# Changing a minibinder against a DUF4232 protein

The target was a DUF4232 domain-containing protein from Actinomycetes.

Target sequence: MNTTPAGTRRPSLPATGLLLTALGLLTACTTAPPHRPSPAPSRTSPSASACPESGLTVREGQIDAVMGLRVLTVELHNCGTRPRTVNGYPDVRVLDDDREPLDVETVHGLSSVATLDEVDTAPEPVGLEPGEKAVARLAWKNRVTDSTVPATDGSYLDIAPTEGEDRQTVEILVDLGTTGRLGTSAWGRPSEE

Starting binder sequence: YDEQFERQYRKYLDDYQKFLQELRQGGKGNKLLRRVNTDDELREFLQQYQFFLDYFEQQRRRR

Here is the predicted structure of the unmutated complex.
Amino acid sequence: MNTTPAGTRRPSLPATGLLLTALGLLTACTTAPPHRPSPAPSRTSPSASACPESGLTVREGQIDAVMGLRVLTVELHNCGTRPRTVNGYPDVRVLDDDREPLDVETVHGLSSVATLDEVDTAPEPVGLEPGEKAVARLAWKNRVTDSTVPATDGSYLDIAPTEGEDRQTVEILVDLGTTGRLGTSAWGRPSEE
Amino acid sequence: YDEQFERQYRKYLDDYQKFLQELRQGGKGNKLLRRVNTDDELREFLQQYQFFLDYFEQQRRRR
């Protein structure tokens, strides 16, 4: 435990006391948030009925969160009739409620966002027969470290399978705080876990 | 504005409560917790708490 709050920074008992009281109340209320804010109804989406001309459809997978870090699995399905190969990273933009691009830096590699035990894997070709899928991960942190700028909340991810392909939109909260950065892994084969 | 920061503080408290719950369960219910470097990520996460404390103290002094 080598983390110490090192602010200037510890100045007011009233603000500190209020915060601690709120945390205590929230601890008592944590009797079971049995749900992740993750969306149970991914199976109710009829997106598979509308295959793009490219034959590749982007779908939201599982989202995980811990300590402010969010990691979303994004699936790329070959819903067409021909084999396809993808090699590279998803090309991602974050959009606001009006579907306008937000000023969010998208970077290759999850290590640019969080310290993870796994290392970033370089892109390699992934062959997809009809009915197969590839996966990639998107990572971001909800951190507020600058009180002089507004926090960024995205309402959509606008994703092309690779640069230059048509974009497909996934509706999901992208709560970045003031970090302004989203990391992407390369496309890979689904994990057997 | 204060509404936006209150919203961000509430989001942080939600993340904090989830983290405490996962610690009470030994981390078994969250695969991401087992894949992060806990020292680095925890330090950053707790620094967020101090940031909100400093912000609210600043606001109190301005009144």

All structures and binding outcomes here were computed, and none was measured in an experiment.

## Round 1

The first change put glutamine in place of the binder's Glu6, a first-helix residue with no steady target contact. It seemed not to matter for predicted binding, and the starting design remained the baseline. Gln6 made no steady contact either, so the lost charge probably had little to act on.

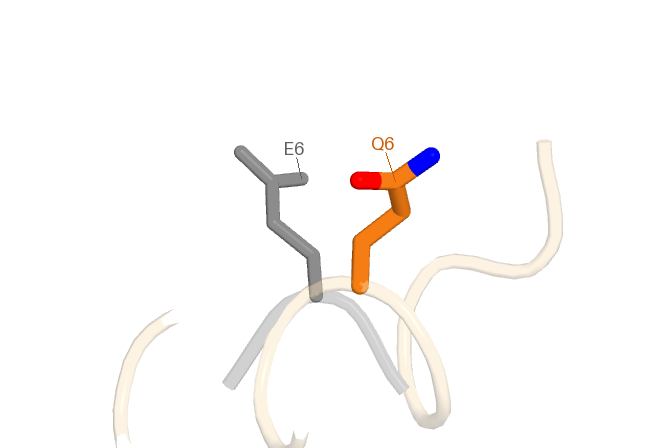
Glutamine in place of Glu6, with the old side chain gray and the new one orange; target residues, blue in these close-ups, are too distant to appear. Here and below, any dashes link polar atoms that lie close in one sampled model; some don't hold up in repeat predictions, and the text doesn't count them.

## Round 2

In the binder's third helix, methionine went in place of Phe51, which lay against target residues Val144 through Ser147, and serine in place of the noncontacting Glu57. Predicted binding was lower, and both were dropped. Met51 reached only Val144, while Ser57 made no steady contact. Losing the broad ring was a plausible cause, though the pair could not establish that.

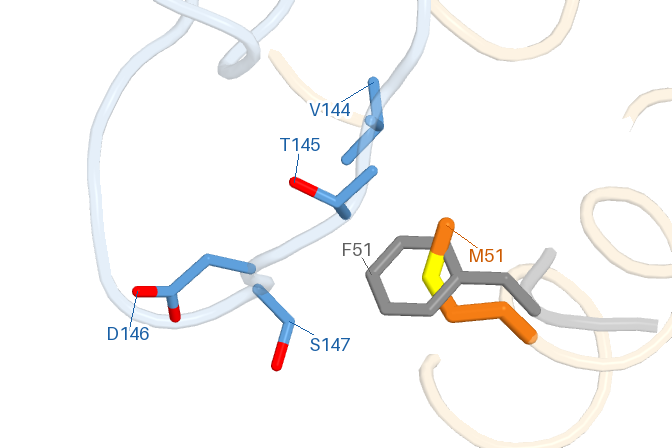
Methionine in place of Phe51, beside target Val144 through Ser147.

## Round 3

Glutamine went in place of the binder's loop residue Asn37, which touched target Thr115 and shared a backbone hydrogen bond with it. This binder matched the baseline in predicted binding and was not kept. Gln37 retained both contacts and also reached target Leu116. A bond between backbones can survive a side-chain swap, which may explain the tolerance.

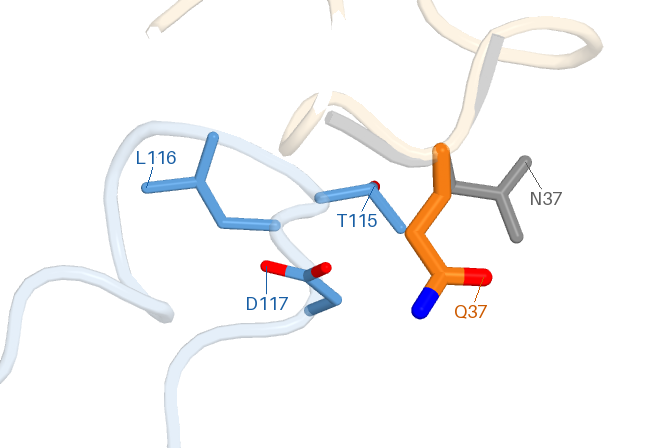
Glutamine in place of Asn37, near target Thr115, Leu116 and Asp117.

## Round 4

Valine went in place of Leu53, a third-helix binder residue that only grazed target Ala15. Benchmarked against the baseline, the variant ranked about equally for predicted binding and was set aside. Val53 had no steady contact, suggesting that the original touch contributed little.

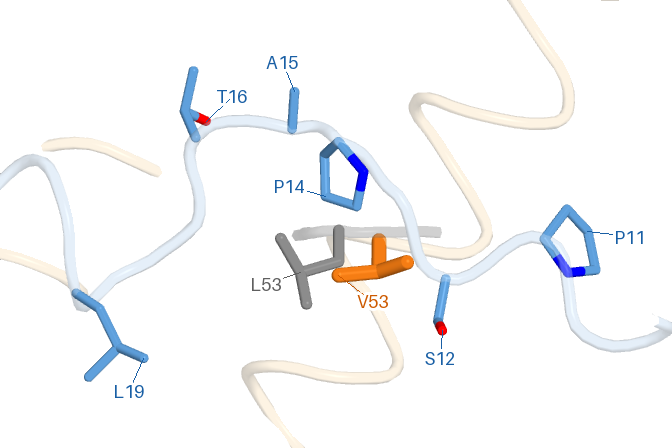
Valine in place of Leu53, near target Pro14, Ala15 and Thr16.

## Round 5

The binder took lysine in place of Glu22, which had no steady contact, and isoleucine in place of Leu33, which rested on target Val66. Predicted binding trailed that of the baseline, so neither stayed. Ile33 still met Val66, and Lys22 gained a salt bridge to target Asp64 and a hydrogen bond to the Ala65 backbone. However, the binder shifted and its Asn30 lost a bond to that same backbone, so the new contacts may have come at the expense of existing ones.

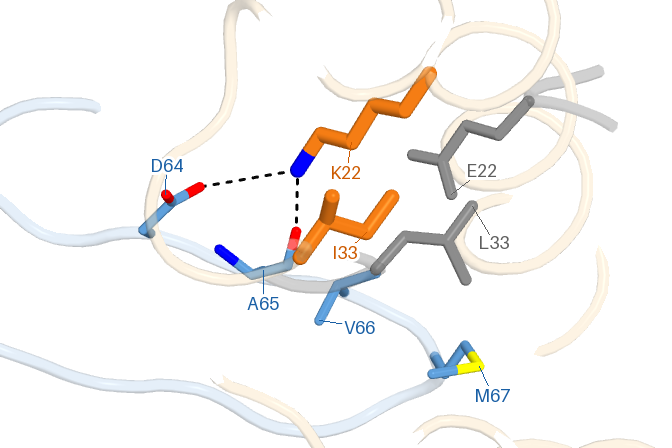
Lysine in place of Glu22 and isoleucine in place of Leu33, by target Asp64 through Met67.

## Round 6

Histidine went in place of the binder's terminal Tyr1, which had no steady target contact. The change seemed to help predicted binding, and this design became the baseline. The binder settled differently, but His1 made no steady contact either, leaving the gain unexplained.

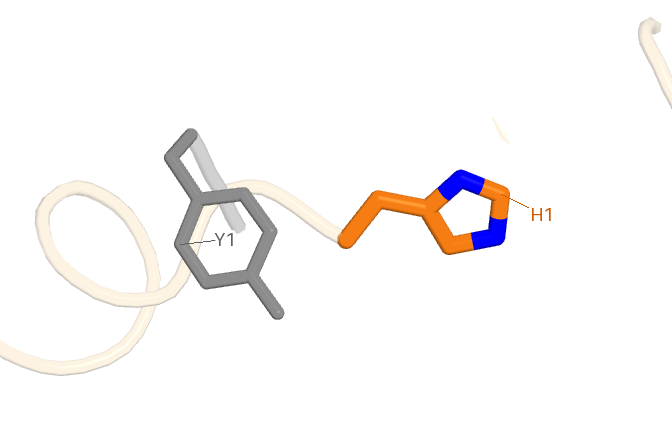
Histidine in place of Tyr1, with the old binder laid onto the new pose and no target residue in range.

## Round 7

The binder's first helix took arginine in place of Gln4, which touched target Pro150, and aspartate in place of Gln8, which touched target Val144 and Ala151. Predicted binding was steady, and the baseline stood. In a shifted pose, Arg4 added a hydrogen bond to the target's Val149 backbone, while the shorter Asp8 lost Ala151. Gain and loss may have cancelled.

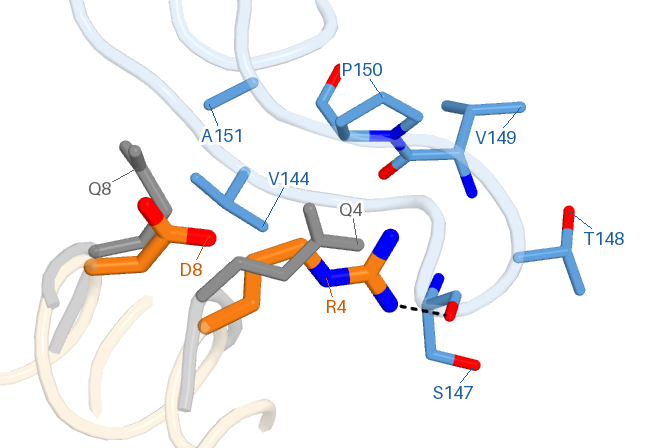
Arginine in place of Gln4 and aspartate in place of Gln8, near target Val144 and Val149 through Ala151.

## Round 8

Tryptophan went in place of the binder's Phe5, which met target Val144 and Ser147, and phenylalanine in place of Tyr55, which also met Ser147. This binder underperformed the baseline in predicted binding and was discarded. Both rings kept their partners, but binder Glu44 no longer nestled against target Lys141 and Arg143. Added bulk or the missing hydroxyl could have been responsible.

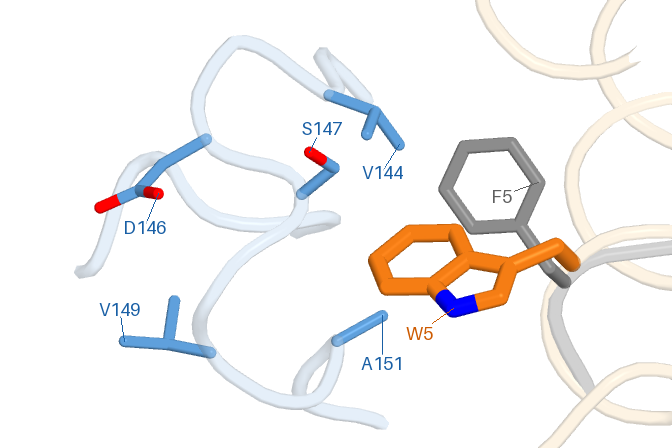
Tryptophan in place of Phe5, near target Val144 and Ser147, with the old binder laid onto the new pose.

## Round 9

The binder's second helix took tyrosine in place of Leu32 and alanine in place of Arg35. The leucine had fitted against target Asp64, Ala65, Val66, Leu69 and Val71; the arginine had a backbone bond with target Asp117 and a salt bridge to Glu118. The variant ranked below the baseline for predicted binding and was dropped.

Tyr32 hydrogen-bonded to target Arg137 but kept only Asp64 and Val71, and Ala35 lost both bonds. Poorer coverage of a largely nonpolar patch and the lost charge pair were both plausible costs.

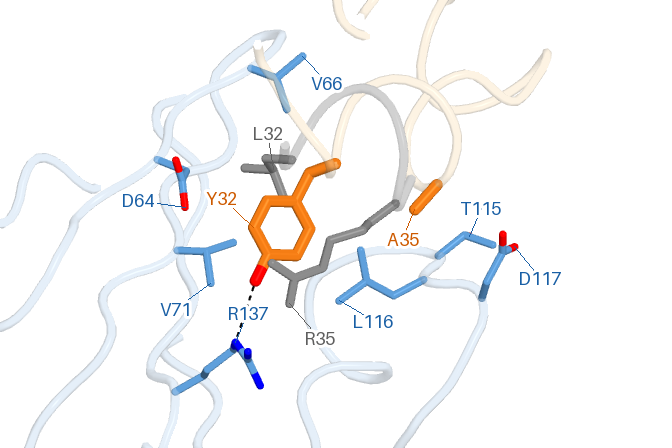
Tyrosine in place of Leu32 and alanine in place of Arg35, near target Asp64, Val71, Asp117 and Arg137.

## Round 10

Phenylalanine went in place of the binder's loop residue Val36, which leaned on target Leu116. Predicted binding fell far behind the baseline, and valine stayed. Phe36 additionally reached target Leu69, Val71 and Ala114, yet binder Glu41 lost target Met67, and binder Glu44 lost its close fit against Lys141 and Arg143. The large ring probably unsettled the neighboring helix despite touching more surface.

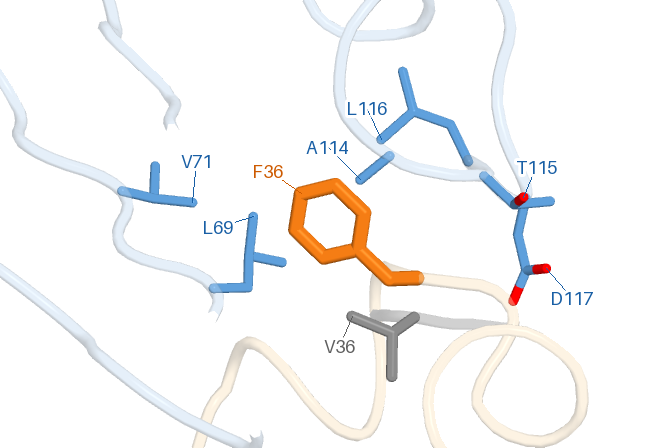
Phenylalanine in place of Val36, among target Leu69, Val71, Ala114 and Leu116, with the old binder laid onto the new pose.

## Round 11

Methionine in place of the binder's Phe51 was now tried alone, where the ring covered target Val144, Thr145 and Asp146. It seemed to hurt predicted binding and was not kept. Met51 again touched only Val144, the pose moved, and binder Gln48 lost its packing against that valine. This isolated a cost suspected in round 2: a flat ring apparently suited this stretch better than a flexible chain.

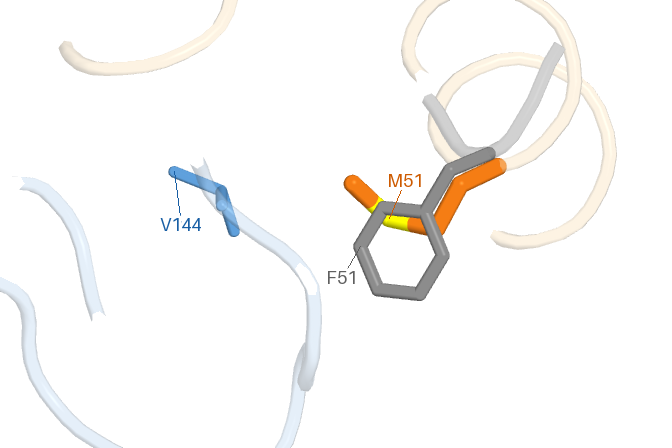
Methionine in place of Phe51, beside target Val144, with the old binder laid onto the new pose.

## Round 12

The binder took aspartate in place of Glu22, which brushed target Ala65 and Val66, and asparagine in place of Gln48, which lay against target Arg143 and Val144 and hydrogen-bonded to the latter's backbone. Predicted binding was higher, and both changes joined His1 in the baseline.

Asp22 remained peripheral, while Asn48 kept the hydrogen bond and Arg143 but no longer packed against Val144. Binder Asp15, Lys18 and Glu41 gained contacts with target Gly68, Ala65 and Arg143, respectively. Shorter side chains may have allowed closer seating, though neither change could be credited alone.

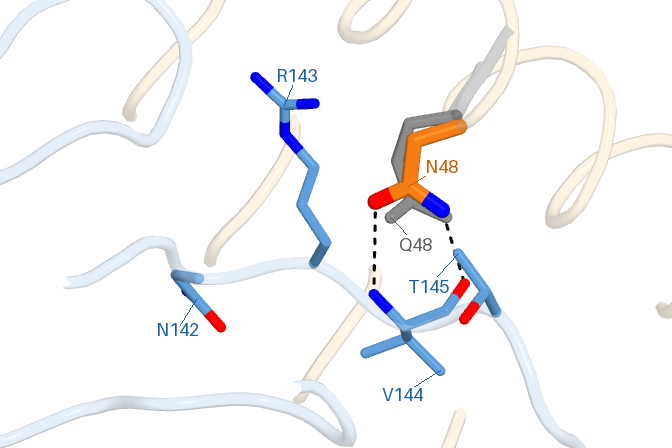
Asparagine in place of Gln48, beside target Asn142 through Thr145.

## Round 13

Glutamate went in place of the binder's Asp15, which touched target Gly68 and formed a salt bridge with Arg70, and isoleucine in place of Val36, next to target Leu116. This binder greatly underperformed the baseline in predicted binding and was discarded. Those contacts survived, and Glu15 added a bond to the Gly68 backbone, but binder Lys18 lost target Ala65 and binder Glu41 lost Met67. Either larger side chain might have disturbed the fit.

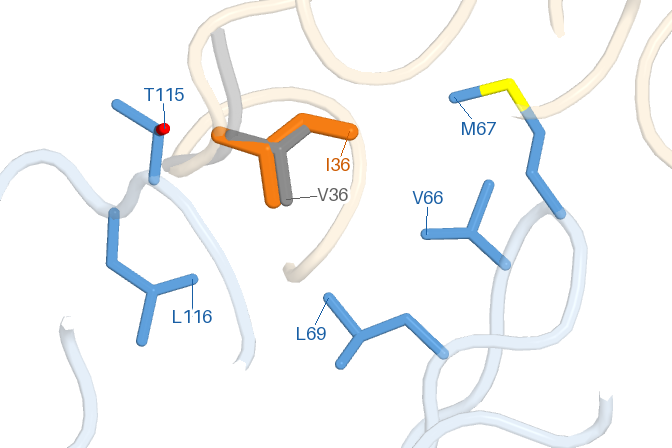
Isoleucine in place of Val36, near target Val66, Leu69 and Leu116.

## Round 14

Histidine went in place of Phe45, a third-helix binder residue resting on target Met67. Benchmarked against the baseline, it ranked lower for predicted binding and was dropped. His45 still touched Met67 while surrounding contacts rearranged. A smaller, polar ring was probably a poorer partner for the greasy methionine.

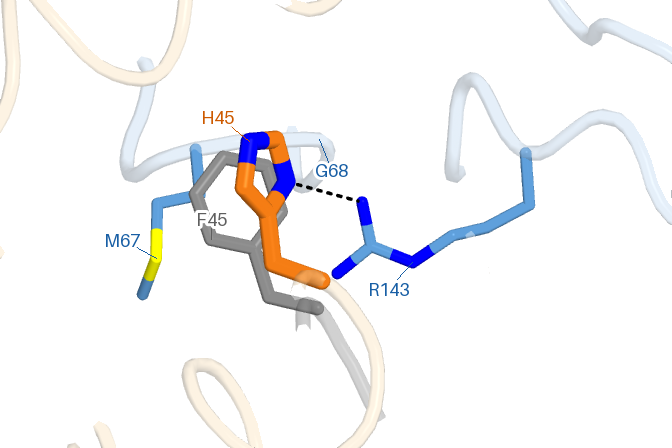
Histidine in place of Phe45, near target Met67, Gly68 and Arg143.

## Round 15

Histidine in place of the binder's Phe45, over target Met67, was paired with phenylalanine in place of Arg35, the partner of target Asp117 and Glu118. Predicted binding trailed the baseline by a wide margin, and neither was kept. His45 again met Met67. Phe35 preserved the backbone bond but could only rest against Glu118. Since histidine alone had cost less, losing the salt bridge probably added to the penalty.

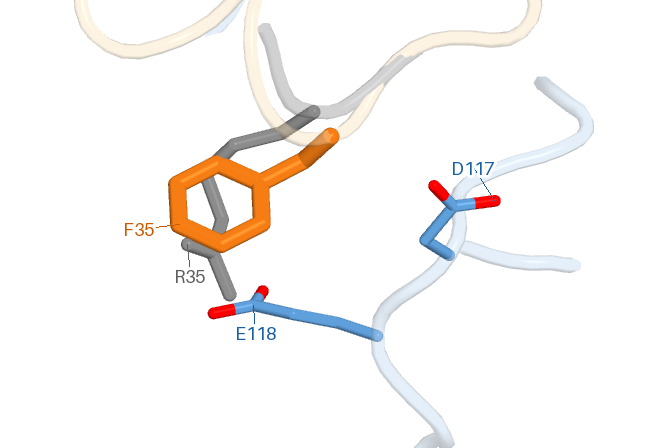
Phenylalanine in place of Arg35, by target Asp117 and Glu118, with the old binder laid onto the new pose.

## Round 16

The binder took glutamate in place of both Asp15, beside target Gly68 and Arg70, and Asp40, which touched target Thr115. The pair seemed to hurt predicted binding severely, and the baseline stood. Glu15 kept the Arg70 salt bridge, and hydrogen bonds replaced the packing at Gly68 and Thr115, but binder Lys18 again lost target Ala65. With round 13, this suggested that glutamate was too long for position 15, although it was never tried alone.

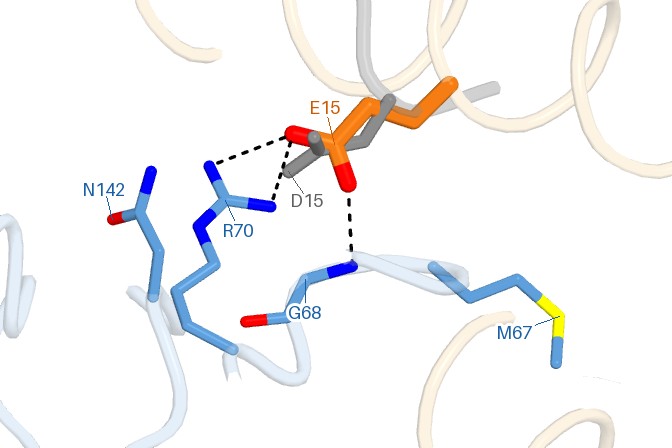
Glutamate in place of Asp15, near target Met67, Gly68 and Arg70.

## Round 17

Isoleucine went in place of the binder's Phe45, on target Met67, and serine in place of Asn48, which met target Arg143 and the Val144 backbone. Predicted binding was far lower, and both were dropped. Ile45 still touched Met67, and Ser48 kept the hydrogen bond but lost Arg143. The binder shifted, and its Glu41 lost a bond to the target's Thr115 backbone. The two smaller side chains may have left the interface underfilled.

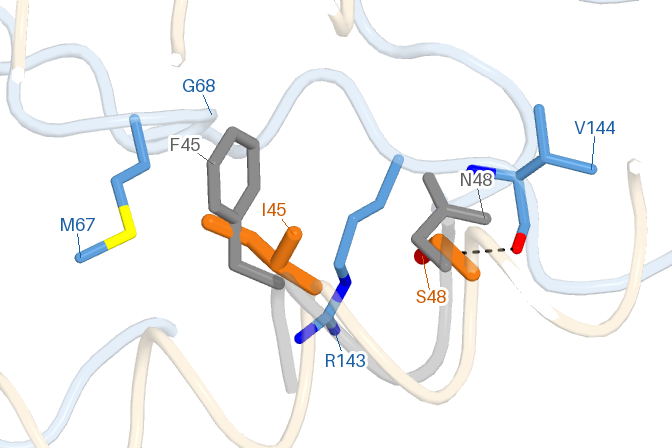
Isoleucine in place of Phe45 and serine in place of Asn48, near target Met67, Arg143 and Val144, with the old binder laid onto the new pose.

## The best design and what the target wants

The best design came from round 12. With His1, Asp22 and Asn48, it was predicted to bind far better than the starting binder.

Final binder sequence: HDEQFERQYRKYLDDYQKFLQDLRQGGKGNKLLRRVNTDDELREFLQNYQFFLDYFEQQRRRR

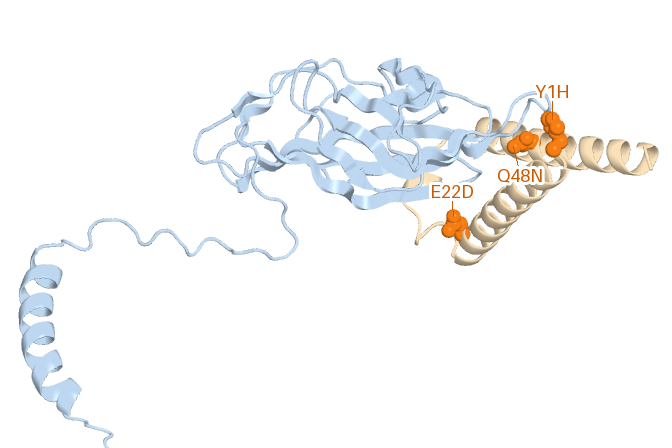
The final complex, with the target pale blue, the binder pale orange and the side chains that differ from the start as orange spheres.

The predictions favored nonpolar binder side chains sized to their sites: Phe45 on target Met67, Phe51 along target Val144 through Ser147, and a compact Val36 against target Leu116. Binder Leu32 covered the target's Val66, Leu69 and Val71 patch, and binder Phe5 and Tyr55 met target Ser147, though these were changed only in pairs.

Around that core, the models favored a short acid at binder position 15 for target Arg70, a positive charge at 35 for target Glu118, and a compact amide at 48 for the target's Val144 backbone. Binder Glu41 and Glu44, never varied, paired with target Lys141 and Arg143.

The predictions argued against adding bulk at binder position 36, giving up phenylalanine at 45 or 51, and probably lengthening Asp15 or removing the charge at 35. Positions 6, 37 and 53 tolerated conservative changes. New contacts were not enough to raise predicted binding, and often came with losses elsewhere in the interface.